The target is small ribosomal subunit protein eS12.

Target sequence: MAEEAPAPVVAPVEAPTPILGEPMDLMTALQLVMKKSSAHDGLVKGLREAAKSIEKHAAQLCVLAEDCDQPDYVKLVKALCAEHNVHLVTVPSAKTLGEWAGLCKIDTEGKARKVVGCSCIVVKDYGEESEGLNIVQQYVKSQ

Starting binder: QNREERIRRLIEFFRELAEEFMEEDDDDDDGDAELLFRIARAFLRIFFRENDSDDWRDFAEEFFKIFREIIEEFREERRRRKRQ

This is the structural model for those sequences.
């Protein structure tokens, strides 16, 4: 009696099942890490607060979007991380990074406020361990 | 020529940062200013090399002369708002 849930994926698989699925790619891993960190209030959003966290040695990881039209912003964040030995990962899109972190500066009147240049987010607390965290940590160690 | 234009461009960039950092009226007025100076110092040190070039030192001196005046203007504006 194959008593399977109505979920469909129970079909027996044929013989040459590949090895376990490929590890998730770095961007997917980073997304997972940031979502888990956000659930533990572990994200620091915006350059002012990120810089404070980096200087106080509270930053575990800095995530920087590189699609801003202000290259000096990118240089600034890189300089801060280098001076304080904080691991840095870059992503291509500030919109994607903001969505992963829920980054939207909303004033008390409910209006969205422009983010300075591009999004900069510090992870101060990774929260729960995950396959994503292992991948991100392996990546930053290989740099 | 290019030095003056590069200074103007960086001053504009850091002025916008200072405006964002000091826009809110919190109690960390001196802390925000000091943070901005440390950030600018780190930026200039790394991207203009620590190899003791007189050109980058003169560049940094001129930059911080102007930037200090900008920061003082934001400090004065924040103090005026606090008195309201």
């Amino acid at each position: 009696m194959a008593e399977e849930a109505p979920a469909p994926v129970v079909a027996p698989v044929e013989a040459p099942t590949p090895i376990l699925g490929e590890p998730m790619d770095l961007m997917t891993a980073l997304q997972l890490v940031m979502k888990k960190s956000s659930a533990h209030d572990g994200l620091v959003k915006g350059l002012r607060e990120a810089a404070k966290s980096i200087e106080k040695h509270a930053a575990q990881l800095c995530v920087l979007a590189e699609d801003c039209d202000q290259p000096d912003y990118v240089k600034l964040v890189k300089a801060l991380c280098a001076e304080h030995n904080v691991h840095l990962v870059t992503v291509p899109s500030a919109k994607t990074l903001g969505e992963w972190a829920g980054l939207c500066k909303i004033d008390t009147e409910g209006k969205a406020r422009k983010v300075v240049g591009c999004s900069c987010i510090v992870v101060k607390d990774y929260g729960e361990e995950s396959e994503g965290l292992n991948i991100v940590q392996q990546y930053v160690k290989s740099q | 020529q290019n030095r003056e234009e590069r200074i103007r461009r960086l001053i504009e960039f850091f002025r916008e940062l200072a405006e964002e950092f000091m826009e809110e009226d919190d109690d960390d007025d001196d802390g925000d200013a000091e943070l901005l100076f440390r950030i600018a110092r780190a930026f200039l040190r790394i991207f203009f090399r620590e190899n003791d070039s007189d050109d980058w030192r003169d560049f940094a001196e001129e930059f911080f002369k102007i930037f200090r005046e900008i920061i003082e203007e934001f400090r004065e504006e924040r103090r005026r708002r606090k008195r309201q």

All structures and outcomes here come from computation, not from measurement.

## Round 1: Positions 9 and 26

With Arg9→Ile and Asp26→Ser in the binder, predicted binding is reduced. Arg9 on helix 1 gives up a salt bridge to target Asp72, and Asp26 in the following loop gives up one to target Arg48. Either loss could be responsible. The starting design remains the template, the best design so far, on which each round is built.

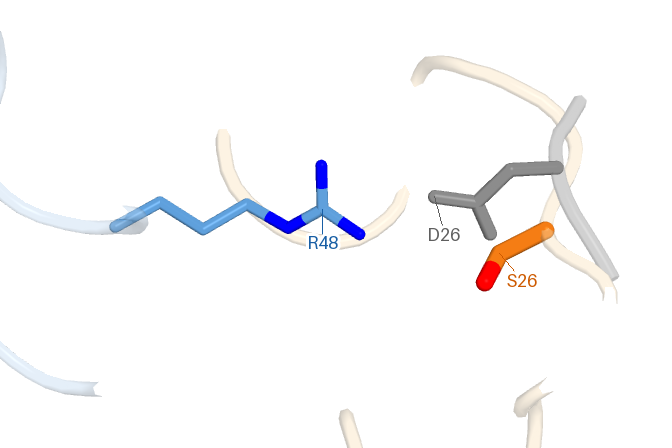
Asp26→Ser beside target Arg48, with the old side chain gray, the new one orange and the target blue. Here and below, any dashes link polar atoms that lie close in one sampled model; the description keeps to bonds found in a majority of the models.

## Round 2: Positions 16, 43 and 72

Glu16→Gln, Phe43→Leu and Glu72→Arg leave estimated binding about the same. Only position 43 contacts the target: its ring spans target Asp72, Lys75 and Leu76, whereas leucine reaches just Leu76. The binder shifts, and its Arg6 and Leu10 pick up target Asp72, perhaps compensating. The template stays.

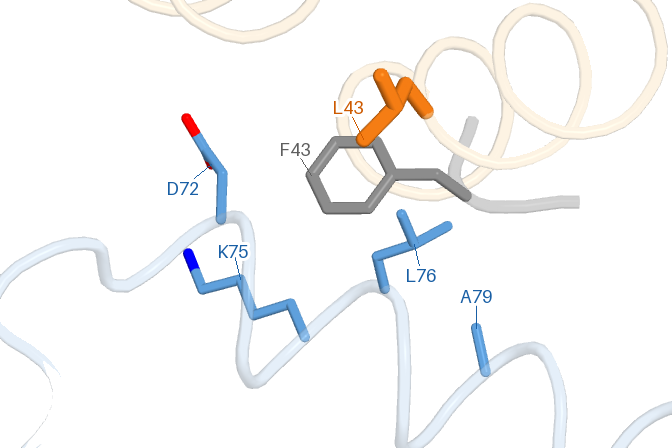
Phe43→Leu with target Asp72, Lys75, Leu76 and Ala79.

## Round 3: Positions 42, 43 and 45

For Ala42→Trp, Phe43→Trp and Arg45→Thr, the computed verdict is an impaired binder. Trp42 covers target Leu76, Ala79, Leu80 and Glu83, and Trp43 keeps the old ring's partners. But Thr45 loses the salt bridge to target Glu83, and binder Ile39 leaves target Ala51 and Leu80. The added bulk may disturb how helix 2 sits.

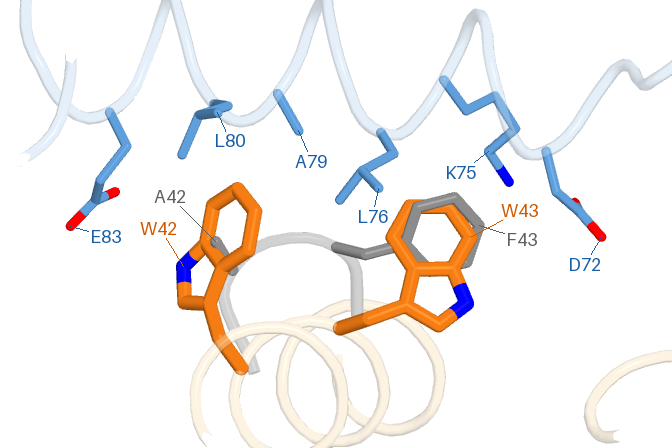
Phe43→Trp and Ala42→Trp with target Asp72, Lys75, Leu76, Ala79, Leu80 and Glu83.

## Round 4: Positions 14 and 47

Phe14→Val with Phe47→Gln is predicted to bind far more weakly than the template. Phe14 rests on target Leu76, while Phe47 only grazes target Lys75. The variant cannot be placed reliably, so I can only suggest that these rings also support the binder's fold.

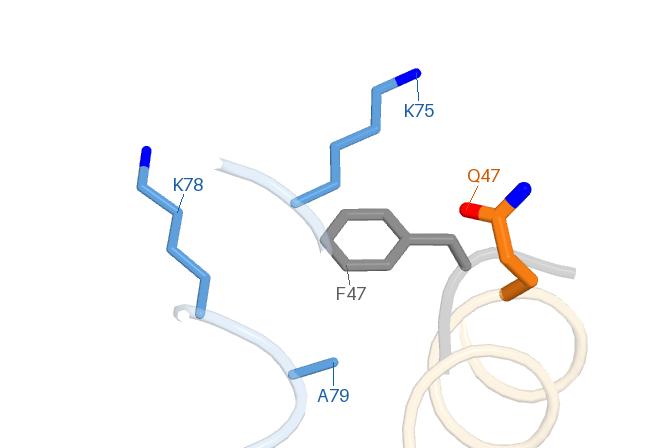
Phe47→Gln with target Lys75, Lys78 and Ala79.

## Round 5: Positions 1, 24 and 42

Computed against the template, Gln1→Met, Glu24→Ala and Ala42→Ile come out positive for binding. Ile42 lies against target Ala79 and Glu83, which alanine hardly reaches, so it plausibly fills a gap. Ala24 brushes target Arg48, which gains a backbone hydrogen bond with binder Phe21, and Met1 makes no lasting contact. No single mutation can claim the credit, and all three enter the template.

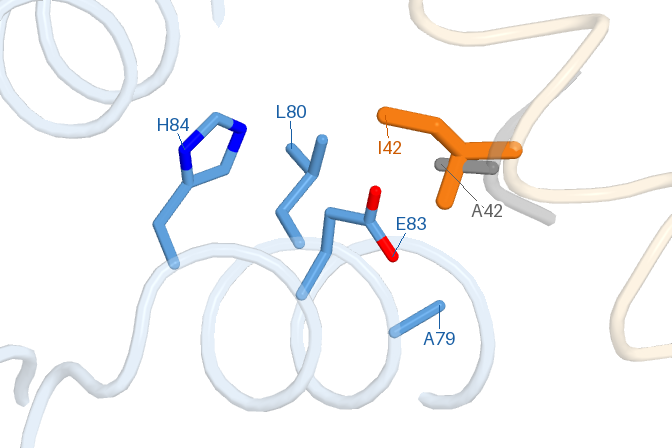
Ala42→Ile with target Ala79, Leu80, Glu83 and His84.

## Round 6: Positions 10, 17 and 38

If Leu10→Ile, Leu17→Phe and Arg38→His are made, the design is expected to bind far worse. Ile10 loses a glancing contact with target Asp72, and Phe17 reaches target Leu76 as well as Leu47. His38 trades the salt bridge to target Glu55 for a hydrogen bond, and binder Phe21 loses its backbone bond. Poorer charge pairing and crowding could both contribute.

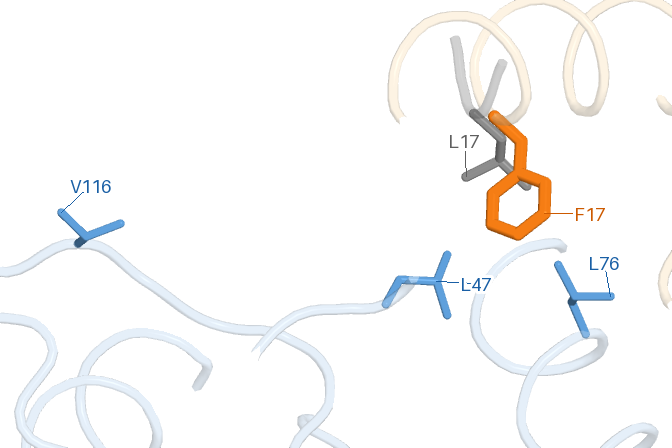
Leu17→Phe with target Leu47, Leu76 and Val116.

## Round 7: Positions 21, 35 and 42

After Phe21→Leu, Leu35→Lys and Ile42→Thr, predicted binding is sharply reduced, with no dependable binding mode. In the template, Phe21 covers target Leu47 and Arg48, Leu35 meets target Ala51 and Lys52, and Ile42 meets target Ala79 and Glu83. All three patches probably suffer, and Lys35 would face a like charge.

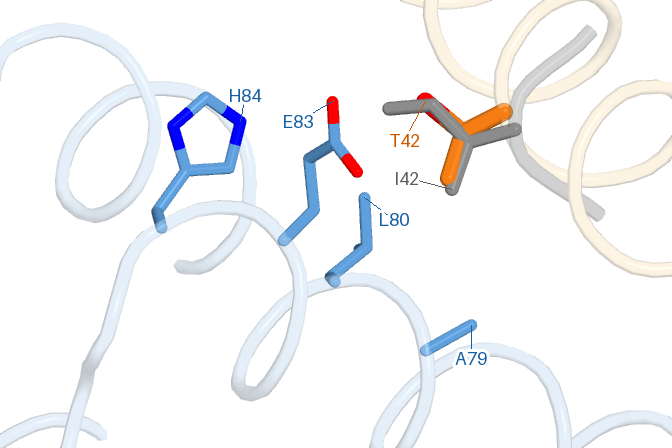
Ile42→Thr, with the variant overlaid on the earlier pose, near target Ala79, Leu80, Glu83 and His84.

## Round 8: Positions 17, 21 and 47

Leu17→Gln, Phe21→Asn and Phe47→Leu greatly diminish estimated binding, and no convincing complex emerges. Binder Leu17 and Phe21 normally share target Leu47, and polar amides are probably poor partners for that nonpolar side chain. Any effect of position 47 cannot be separated out.

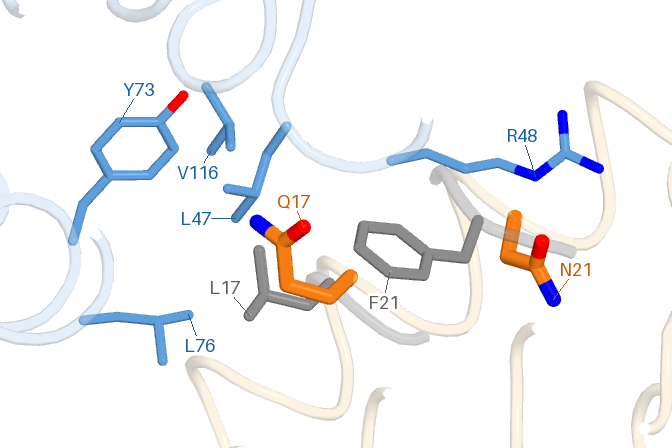
Phe21→Asn and Leu17→Gln, with the variant overlaid on the earlier pose, near target Leu47, Arg48, Tyr73 and Leu76.

## Round 9: Positions 13, 43 and 46

For Phe13→Met, Phe43→Val and Ile46→Val, the prediction is a badly impaired binder. Met13 keeps target Asp72 and Tyr73 but drops Gln70 and Leu76. Val43 retains only target Leu76, while Val46 still reaches target Ala79. Trimming these side chains together seems to leave too little cover on this target helix.

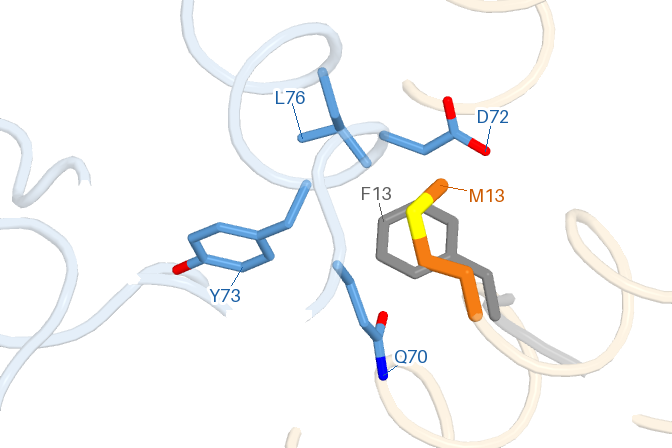
Phe13→Met with target Gln70, Asp72, Tyr73 and Leu76.

## Round 10: Positions 10, 17 and 35

The Leu10→Arg, Leu17→Lys and Leu35→Phe variant is modelled as much weaker than the template, and its placement is uncertain. Lys17 would put a charge against target Leu47, and Phe35 may be too bulky beside target Ala51 and Lys52. Arg10 adds another charge where leucine only skims target Asp72.

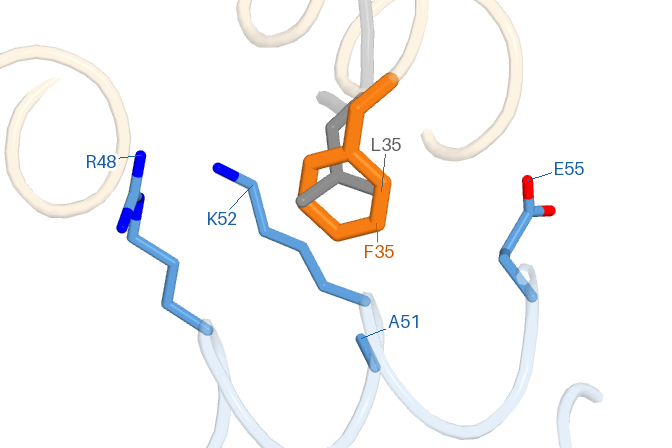
Leu35→Phe with target Arg48, Ala51, Lys52 and Glu55.

## Round 11: Positions 42 and 43

Ile42→Met with Phe43→His computes as negative for binding. Met42 gains target Leu76 and Leu80 but leaves Glu83, and His43 hydrogen-bonds to target Asp72 but leaves Lys75. Binder Ile39 also loses target Leu80, and binder Arg45 its salt bridge to target Glu83. The new contacts apparently do not repay the losses.

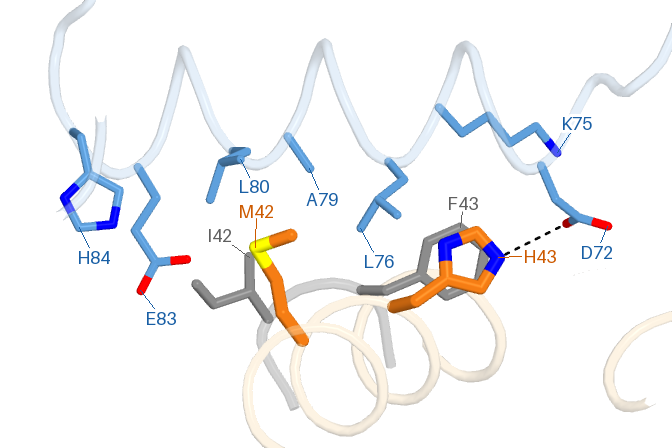
Ile42→Met and Phe43→His with target Asp72, Lys75, Leu76, Ala79, Leu80 and Glu83.

## Round 12: Positions 20, 21 and 35

With Glu20→Leu, Phe21→Gln and Leu35→Phe, the design is expected to bind far worse, and it finds no trustworthy orientation. Glu20 has no stable contact in the template, so I suspect the ring removed from target Leu47 and Arg48, or the one added beside target Ala51.

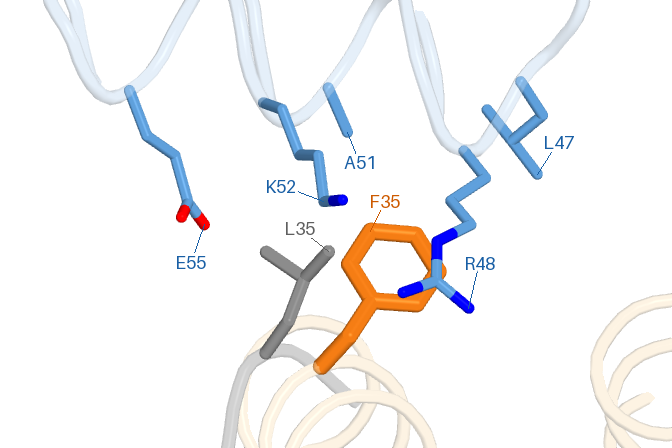
Leu35→Phe with target Leu47, Arg48, Ala51, Lys52 and Glu55.

## Round 13: Positions 7 and 9

After Ile7→Leu and Arg9→Gln, predicted binding is improved. Position 7 stays off the target. Arg9 no longer holds a steady salt bridge in this template, and Gln9 only brushes target Asp72. Binder Arg6 now pairs with that aspartate, despite coming near target Lys75, so removing a neighbouring positive charge may help it settle. Both mutations join the template.

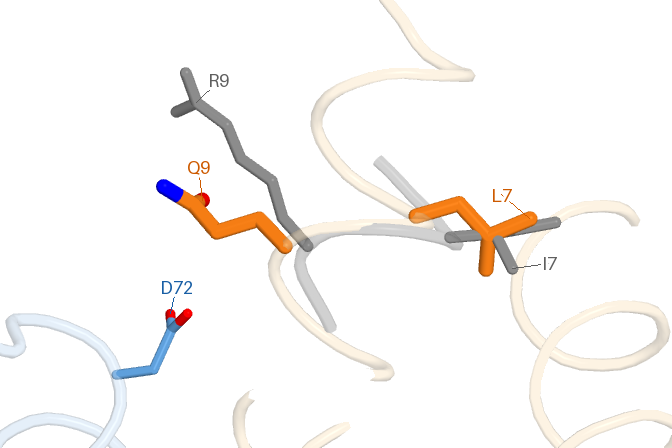
Arg9→Gln and Ile7→Leu with target Asp72.

## Round 14: Positions 31, 64 and 70

Gly31→Glu, Phe64→Leu and Ile70→Met diminish estimated binding. None holds a target contact before or after, and the only loss is binder Leu35 lifting from target Glu55. The contacts do not really explain this result.

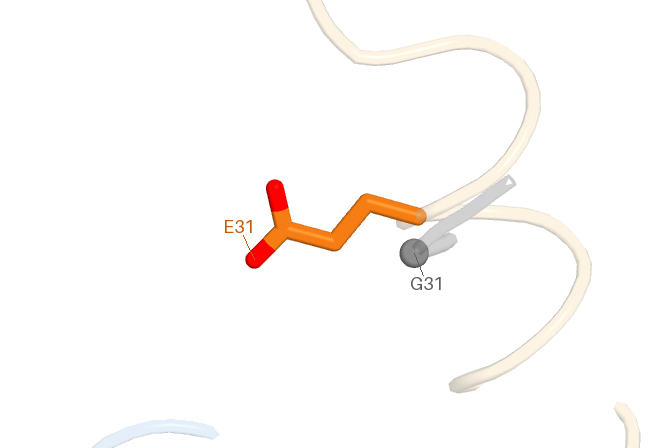
Gly31→Glu, with no target residue near enough to draw.

## Round 15: Positions 21, 32 and 42

For Phe21→His, Asp32→Trp and Ile42→Lys, the computed verdict is a severely impaired binder with no reliable placement. Trp32 cannot reproduce the salt bridge to target Arg48. His21 and Lys42 would bring polarity to target Leu47 and Ala79 respectively, probably adding to the cost.

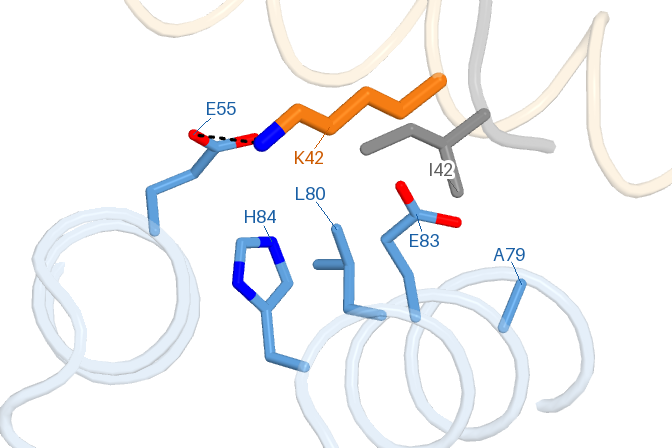
Ile42→Lys with target Glu55, Ala79, Leu80, Glu83 and His84.

## Round 16: Positions 6, 13 and 21

The Arg6→Asn, Phe13→Ala and Phe21→Glu variant is predicted to be far weaker than the template. All three positions let go, removing the salt bridge to target Asp72 and the ring contacts around target Tyr73 and Leu47. The binder shifts, bringing its Phe74 onto target Leu47 and Arg48, seemingly a poor substitute for the grip of helix 1.

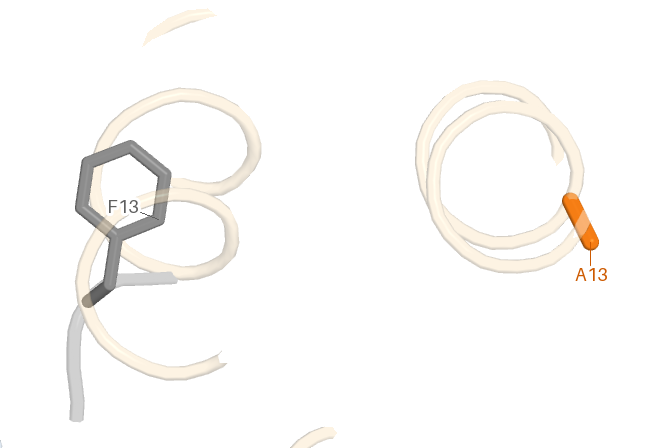
Phe13→Ala, with the old binder overlaid on the new pose and no target residue near enough to draw.

## Round 17: Positions 27 and 32

Asp27→Gly with Asp32→Glu computes as roughly flat for binding. The longer Glu32 pairs with target Lys52 as well as Arg48, and Gly27 grazes that arginine. Binder Leu35 loses target Ala51, possibly offsetting the gain. Neither mutation is kept.

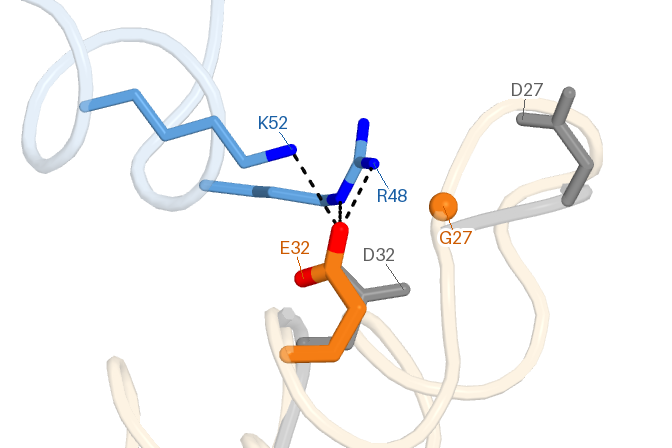
Asp32→Glu and Asp27→Gly, with the old binder overlaid on the new pose, beside target Arg48 and Lys52.

## Round 18: Positions 32 and 82

If Asp32→Glu and Lys82→Ala are made, the design is expected to bind about equally well. Position 82 stays off the interface, and Glu32 again bridges target Arg48 and Lys52. The extra salt bridge seems to add little, as is common where water competes for the charges. The template stays.

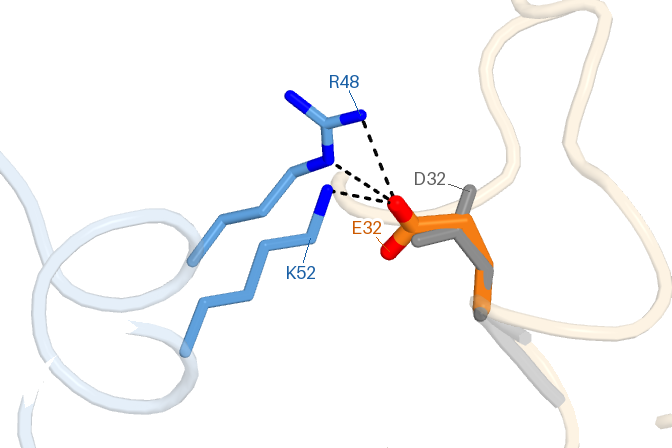
Asp32→Glu with target Arg48 and Lys52.

## The best design and what the target wants

The best design comes from round 13 and carries Gln1→Met, Ile7→Leu, Arg9→Gln, Glu24→Ala and Ala42→Ile. It is predicted to bind far better than the start, with a confidently modelled interface.

Final binder: MNREERLRQLIEFFRELAEEFMEADDDDDDGDAELLFRIARIFLRIFFRENDSDDWRDFAEEFFKIFREIIEEFREERRRRKRQ

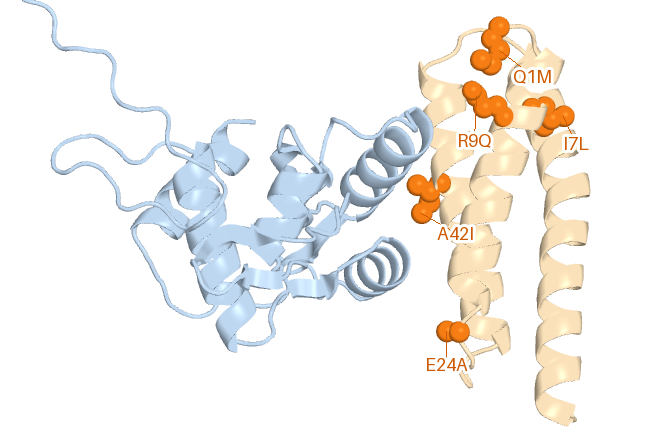
The final complex, with the target pale blue, the binder pale orange and side chains that differ from the start as orange spheres.

The predictions favor a hydrophobic face across two binder helices. On helix 1, that means an aromatic Phe13 over target Tyr73 and Leu76, with Leu17 and the ring of Phe21 on target Leu47. On helix 2, it means medium aliphatic side chains: Leu35 at target Ala51, and Ile39, Ile42 and Ile46 along target Leu76, Ala79 and Leu80. Binder Phe43 completes the face, though leucine is tolerated there in one combination.

Around the rim, the favored design matches charges. Binder Asp26 and Asp32 (or Glu32) meet target Arg48, while binder Arg6, Arg38 and Arg45 meet target Asp72, Glu55 and Glu83 respectively.

The predictions disfavor polar or charged residues at binder positions 17, 21, 35 and 42, loss of the rings at 13 and 21, and new rings at 17, 35 and 42. Because the mutations come in groups, each preference is an inference, but added bulk or extra salt bridges do not reliably improve predicted binding.